The target is the peroxide-responsive repressor PerR from Bacteroidota.

Target sequence: MYYSIAYSQQYLIQHSIKPSVQRTAVMDYLLNNRTHPTVDEIFSVLSPSMPTLSKTTVYNTLKIFIERGAARMLTIDEKNARYDVDTTPHAHFICQQCGKVSDVFDVRPEVFQLPLNDNFKVNSVEIFYYGVCNNCSSK

Starting minibinder: MKTDTIKIKLRLESDGPYKAIKMYLQDIDGNEILEKLEAFVPPEEADEEIEEMQKKLLEKAQQ

All structures and effects on binding here are a model's predictions, not measurements.

In the first round, binder Ile8 to Ser gives a weaker predicted complex than the parent, the best design so far. A hydrophobic side chain on the first strand becomes small and polar, but neither design docks reliably, so contacts cannot explain the loss.

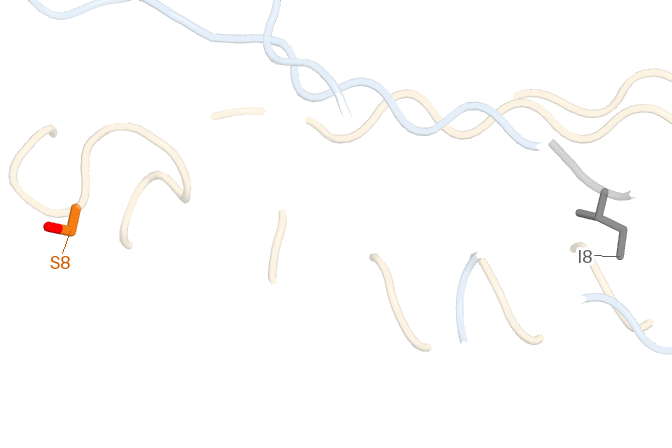
Ile8 to Ser, with the old binder overlaid on the new pose, old side chain gray and new orange; target residues, blue in close-ups, are too distant to draw. The close-ups each come from a single predicted structure, whose polar contacts are dashed; the description keeps to bonds found in a majority of the models.

The variant with Leu12 to Ile and Lys60 to Glu looks neither better nor worse than the parent in the model. The first replacement reshapes a strand side chain and the second reverses a charge on the helix, but the binder's placement remains uncertain.

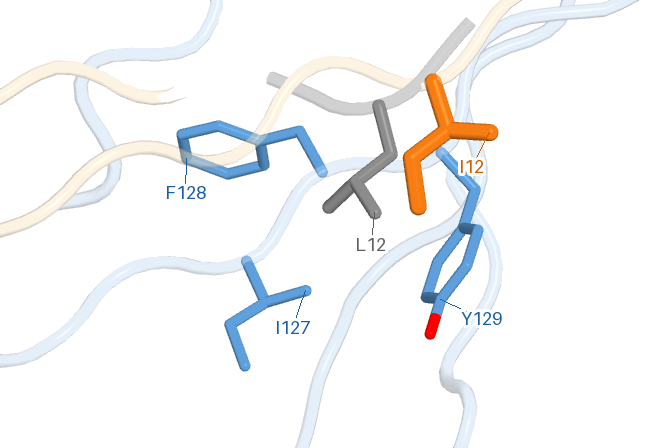
Leu12 to Ile, beside target Ile127, Phe128 and Tyr129.

With Thr3 to Pro and Leu12 to Val, predicted binding comes out about equal to the parent's. Contacts do emerge: Val12 makes backbone hydrogen bonds with target Phe128 and Tyr130 and rests against Tyr129, while Pro3, in a loop, grazes target Asn119 and Phe120. Neither replacement is kept.

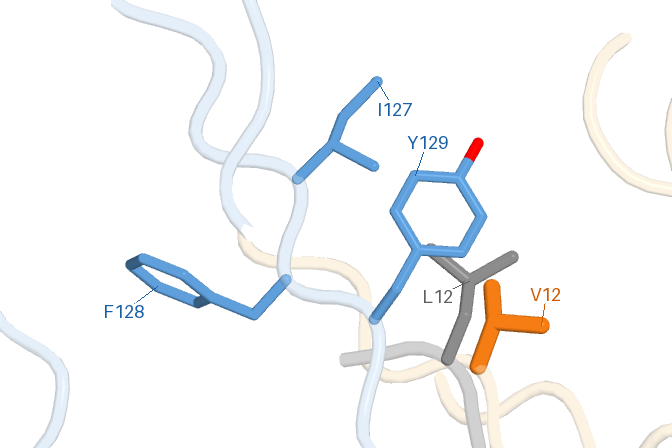
Leu12 to Val, beside target Ile127, Phe128 and Tyr129.

The Ile6 to Leu variant is expected to bind as well as the parent. Leu6 leans on target Phe120 and pairs its backbone with Lys121 and Asn123. This again suggests strand-to-strand binding, but without a gain the starting design remains the parent.

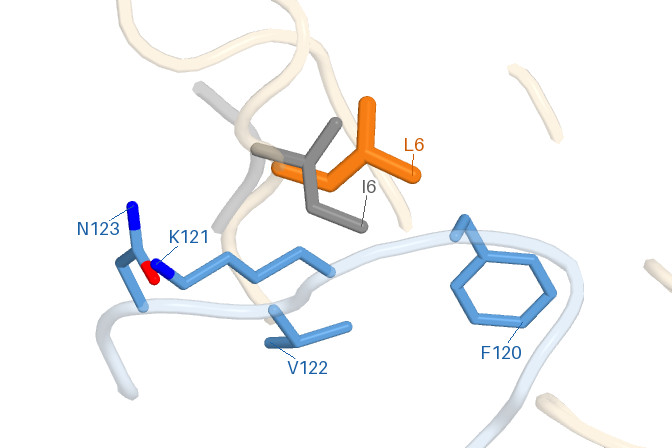
Ile6 to Leu, near target Phe120, Lys121, Val122 and Asn123.

Modelled with the target, the variant carrying Glu13 to Thr and Leu25 to Trp seems a weaker binder. The replacements fall on the first and second strands. With no dependable docking before or after, the cause is unclear.

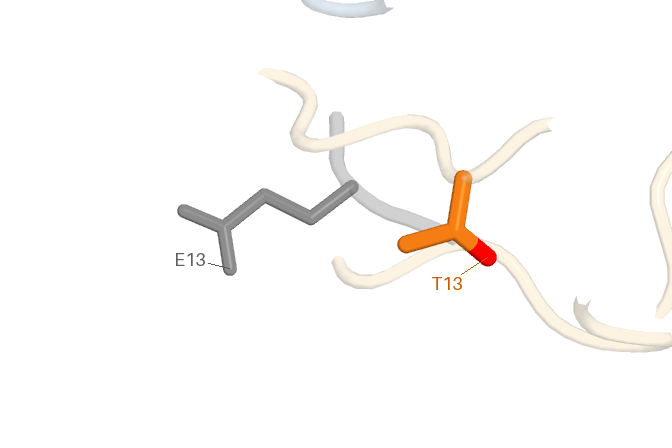
Glu13 to Thr, with the old binder overlaid on the new pose and no target residue near enough to draw.

When Asp4 to Leu and Glu13 to Phe are introduced, the predicted complex is tighter. The binder now has a defined position: Leu4 meets target Phe120 and forms backbone hydrogen bonds with Asn119 and Lys121, while Phe13 lies against target Tyr130. Trading acids for hydrophobic groups beside aromatic rings plausibly anchors both ends of the strand, though the two effects cannot be separated. Both are carried forward.

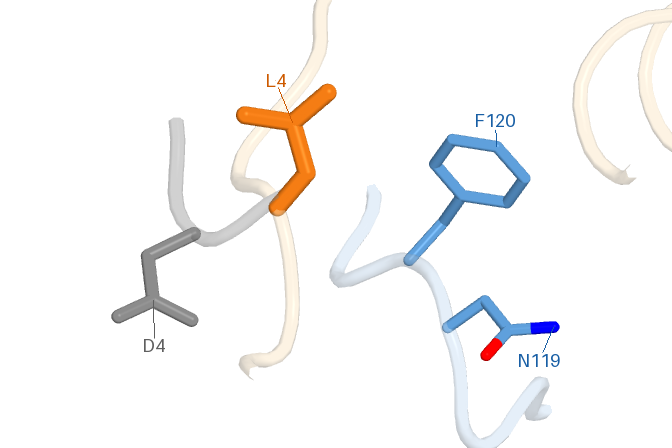
Asp4 to Leu, near target Asn119 and Phe120, with the old binder overlaid on the new pose.

The variant with Arg11 to Gln and Glu51 to Phe looks no different from the parent in predicted binding. Gln11 retains the hydrogen bond and packing with target Tyr130 but loses the bond to Ile76's backbone. On the helix, Phe51 gives up a salt bridge to target Arg108 and finds no lasting partner. Other contacts shift too, and new packing of binder Ile8 on target Val122 and binder Leu58 on target Pro115 may offset the losses. The parent stays.

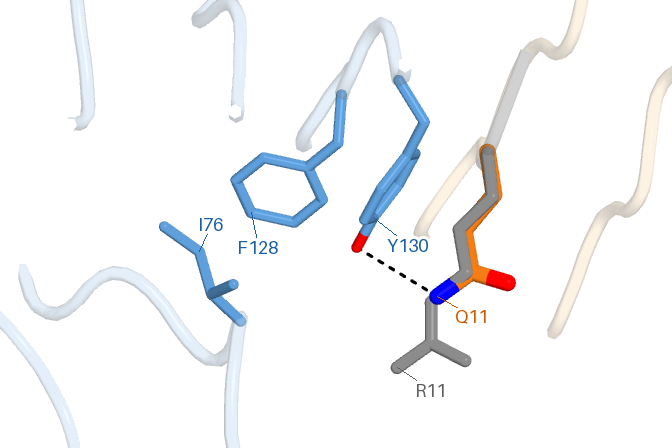
Arg11 to Gln, near target Ile76, Phe128 and Tyr130.

With Ile8 to Lys and Asp47 to Ile, predicted binding comes out far weaker, and reliable docking is lost. In the parent, Ile8 touches target Leu114 and pairs its backbone with Ser124 and Glu126, while Asp47 forms a salt bridge with target Arg108. Either a charge at a hydrophobic contact or the missing bridge could be responsible, though the earlier serine result also suggests that position 8 prefers a nonpolar residue.

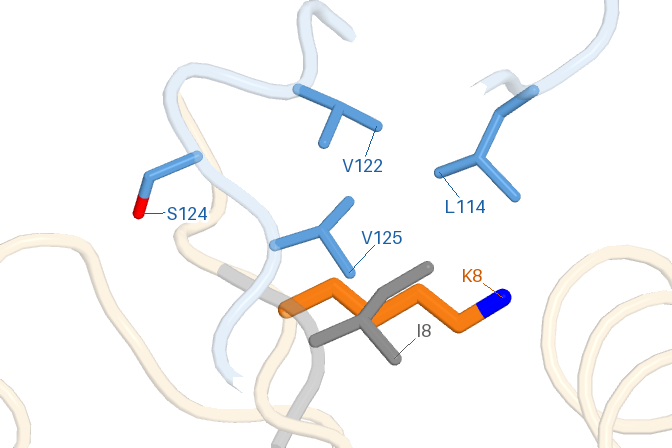
Ile8 to Lys, near target Leu114, Val122, Ser124 and Val125.

The Leu10 to Thr variant is predicted to be a far better binder and becomes the parent. Both residues make backbone hydrogen bonds with target Glu126 and Phe128 and contact Ile127; the visible gain is binder Glu51 reaching target Val111. The contacts hardly explain so large an effect. Threonine is smaller and favors strands, so it may steady the pairing or let the helix settle closer.

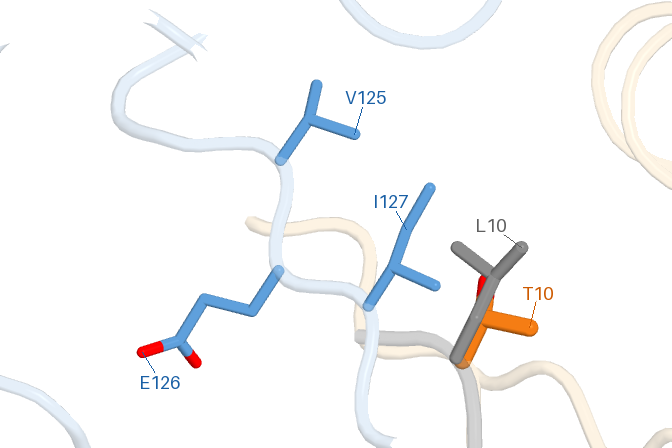
Leu10 to Thr, beside target Val125, Glu126 and Ile127.

In the modelled complex, the variant with Arg11 to Pro and Leu58 to Met seems a much weaker binder, and its placement becomes uncertain. The parent's Arg11 lies on target Tyr130, and its Leu58 on target Phe120. Proline lacks a backbone NH and distorts strands, making it the likelier cause, but methionine is not tested alone.

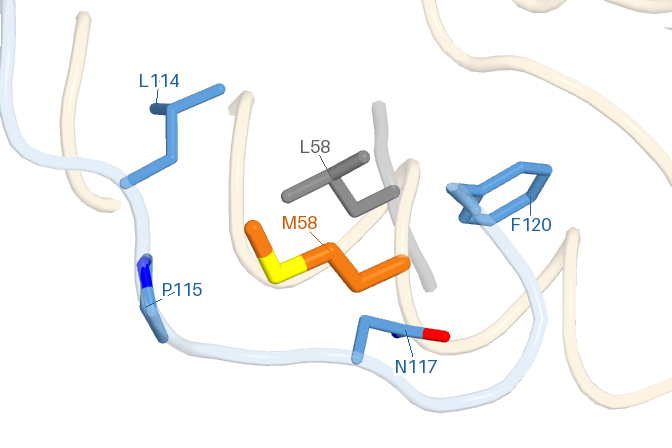
Leu58 to Met, with the variant overlaid on the parent's pose, near target Leu114, Pro115, Asn117 and Phe120.

When Leu12 to Met and Ala61 to Val are introduced, the computed complex is far weaker. Met12 keeps the backbone pairing and the contact with target Tyr129, and Val61 still meets target Phe120. Elsewhere, binder Lys7 loses its hydrogen bond to target Thr75 and its salt bridge to Glu126. A changed fit may disturb the strand, but the contacts do not show which replacement is responsible.

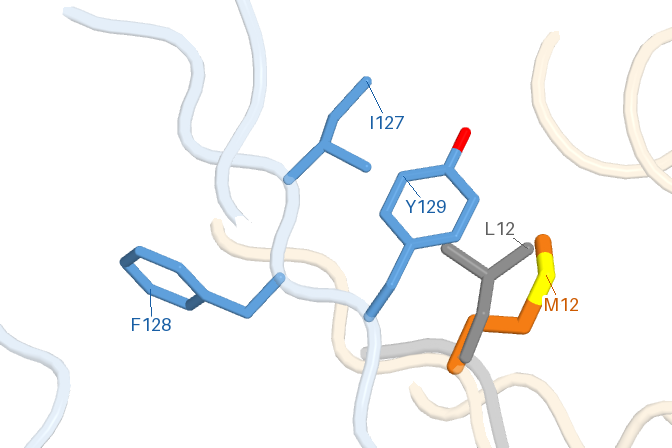
Leu12 to Met, beside target Ile127, Phe128 and Tyr129.

The Thr3 to Ile variant looks level with the parent in predicted binding and is not kept. Isoleucine preserves the contacts with target Phe120 and Lys121 but drops the hydrogen bond to Asp118's backbone, which therefore seems dispensable.

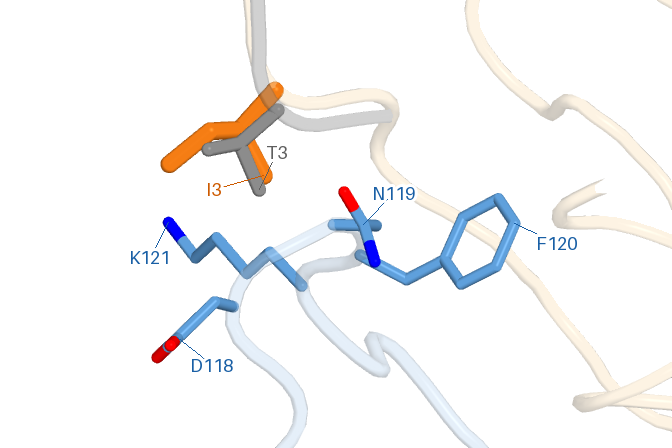
Thr3 to Ile, near target Asp118, Asn119, Phe120 and Lys121.

With Ile28 to Ser and Asp47 to Met, modelled binding comes out far weaker. Binder Ile28, in a loop, rests on target Asn123, which the shorter serine only brushes. Met47 still touches target Arg108 but offers it no opposite charge. Either loss could matter.

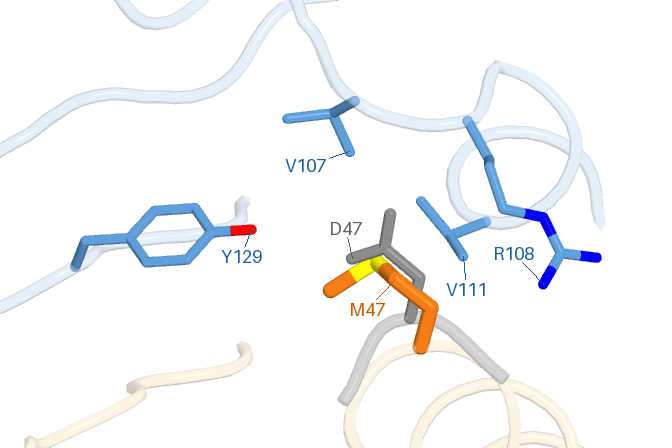
Asp47 to Met, near target Val107, Arg108, Val111 and Tyr129.

The variant with Lys7 to Ala and Ser14 to Leu is expected to bind worse than the parent. Alanine forfeits the hydrogen bond to target Thr75 and the salt bridge to Glu126, merely skimming Ser124. Position 14 only grazes target Tyr130 either way, so losing the lysine is the more plausible cause. A new contact between binder Leu58 and target Pro115 does not compensate.

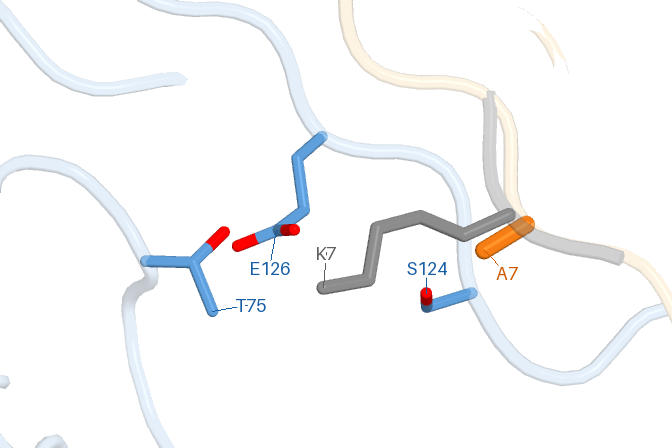
Lys7 to Ala, near target Thr75, Ser124 and Glu126.

Modelled with the target, the Gln54 to Glu variant seems a far weaker binder and no longer docks reliably. From the helix, Gln54 hydrogen-bonds to the backbone of target Val111 and nestles against Val111 and Leu114. Glutamate has nearly the same shape, but cannot donate a hydrogen bond and brings a charge to a hydrophobic patch, which probably accounts for the loss.

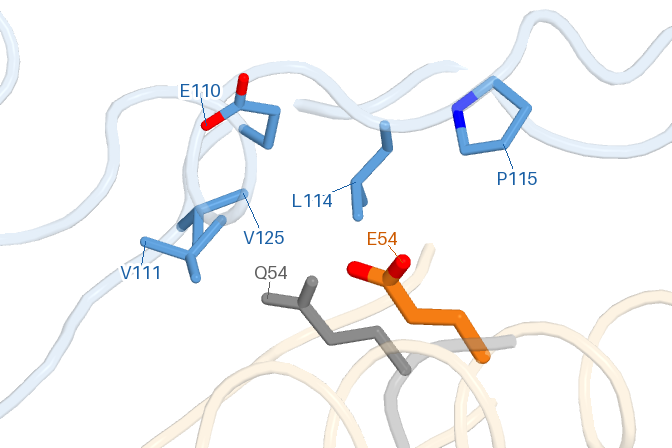
Gln54 to Glu, with the variant overlaid on the parent's pose, near target Glu110, Val111, Leu114 and Pro115.

When Lys7 to Arg and Asp47 to Glu are introduced, the predicted complex is tighter, and both are kept. Arg7 retains the salt bridge to target Glu126, lies against Thr75 instead of hydrogen-bonding to it, and adds a hydrogen bond to Ser124. Glu47 adds a contact with target Val107 and a hydrogen bond to Arg108's backbone. An unfavorable approach between binder Glu51 and target Glu110 also eases. Longer reach with unchanged charge may help at either position.

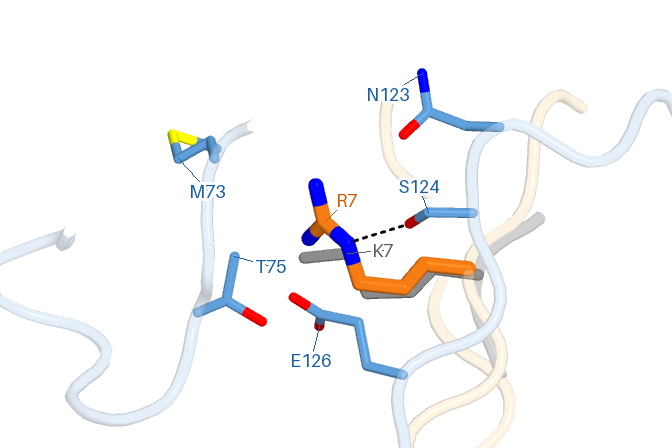
Lys7 to Arg, near target Met73, Thr75, Asn123, Ser124 and Glu126.

This variant is the best overall and is predicted to bind far better than the start. It carries Asp4 to Leu, Lys7 to Arg, Leu10 to Thr, Glu13 to Phe and Asp47 to Glu.

Final sequence: MKTLTIRIKTRLFSDGPYKAIKMYLQDIDGNEILEKLEAFVPPEEAEEEIEEMQKKLLEKAQQ

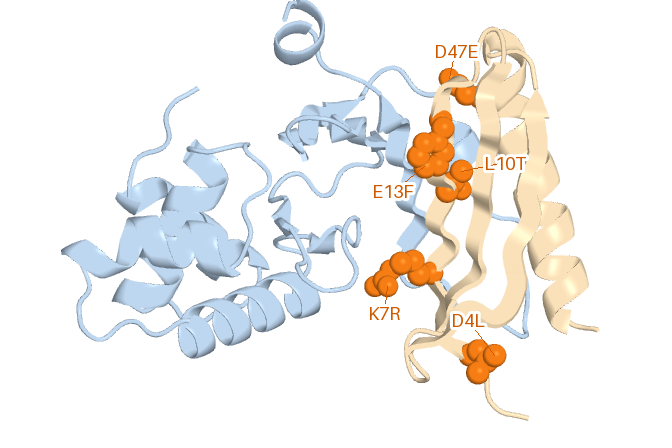
The final complex, target pale blue and binder pale orange, with side chains that differ from the start as orange spheres.

The predictions favor a binder strand that pairs with target Asn119 through Tyr130, using the backbones of binder positions 4, 6, 8, 10 and 12. Its side chains should be hydrophobic at 4 and 6 against target Phe120, at 8 against Leu114, and at 12 and 13 against Tyr129 and Tyr130. Threonine at 10, beside target Ile127, is the only replacement to give a predicted gain alone, and a long basic residue at 7 suits target Glu126.

On the binder's helix, the models favor an acid at 47 near target Arg108, a neutral hydrogen-bond donor at 54 for the backbone of Val111, and Leu58 and Ala61 against Phe120. Positions 3 and 51 appear more tolerant. The clearest things to avoid are glutamate at 54 and a polar residue at 8. Evidence from paired replacements, which is less certain, also argues against proline within the strand, small side chains at 7 or 28, hydrophobic ones at 47, and Met12 together with Val61.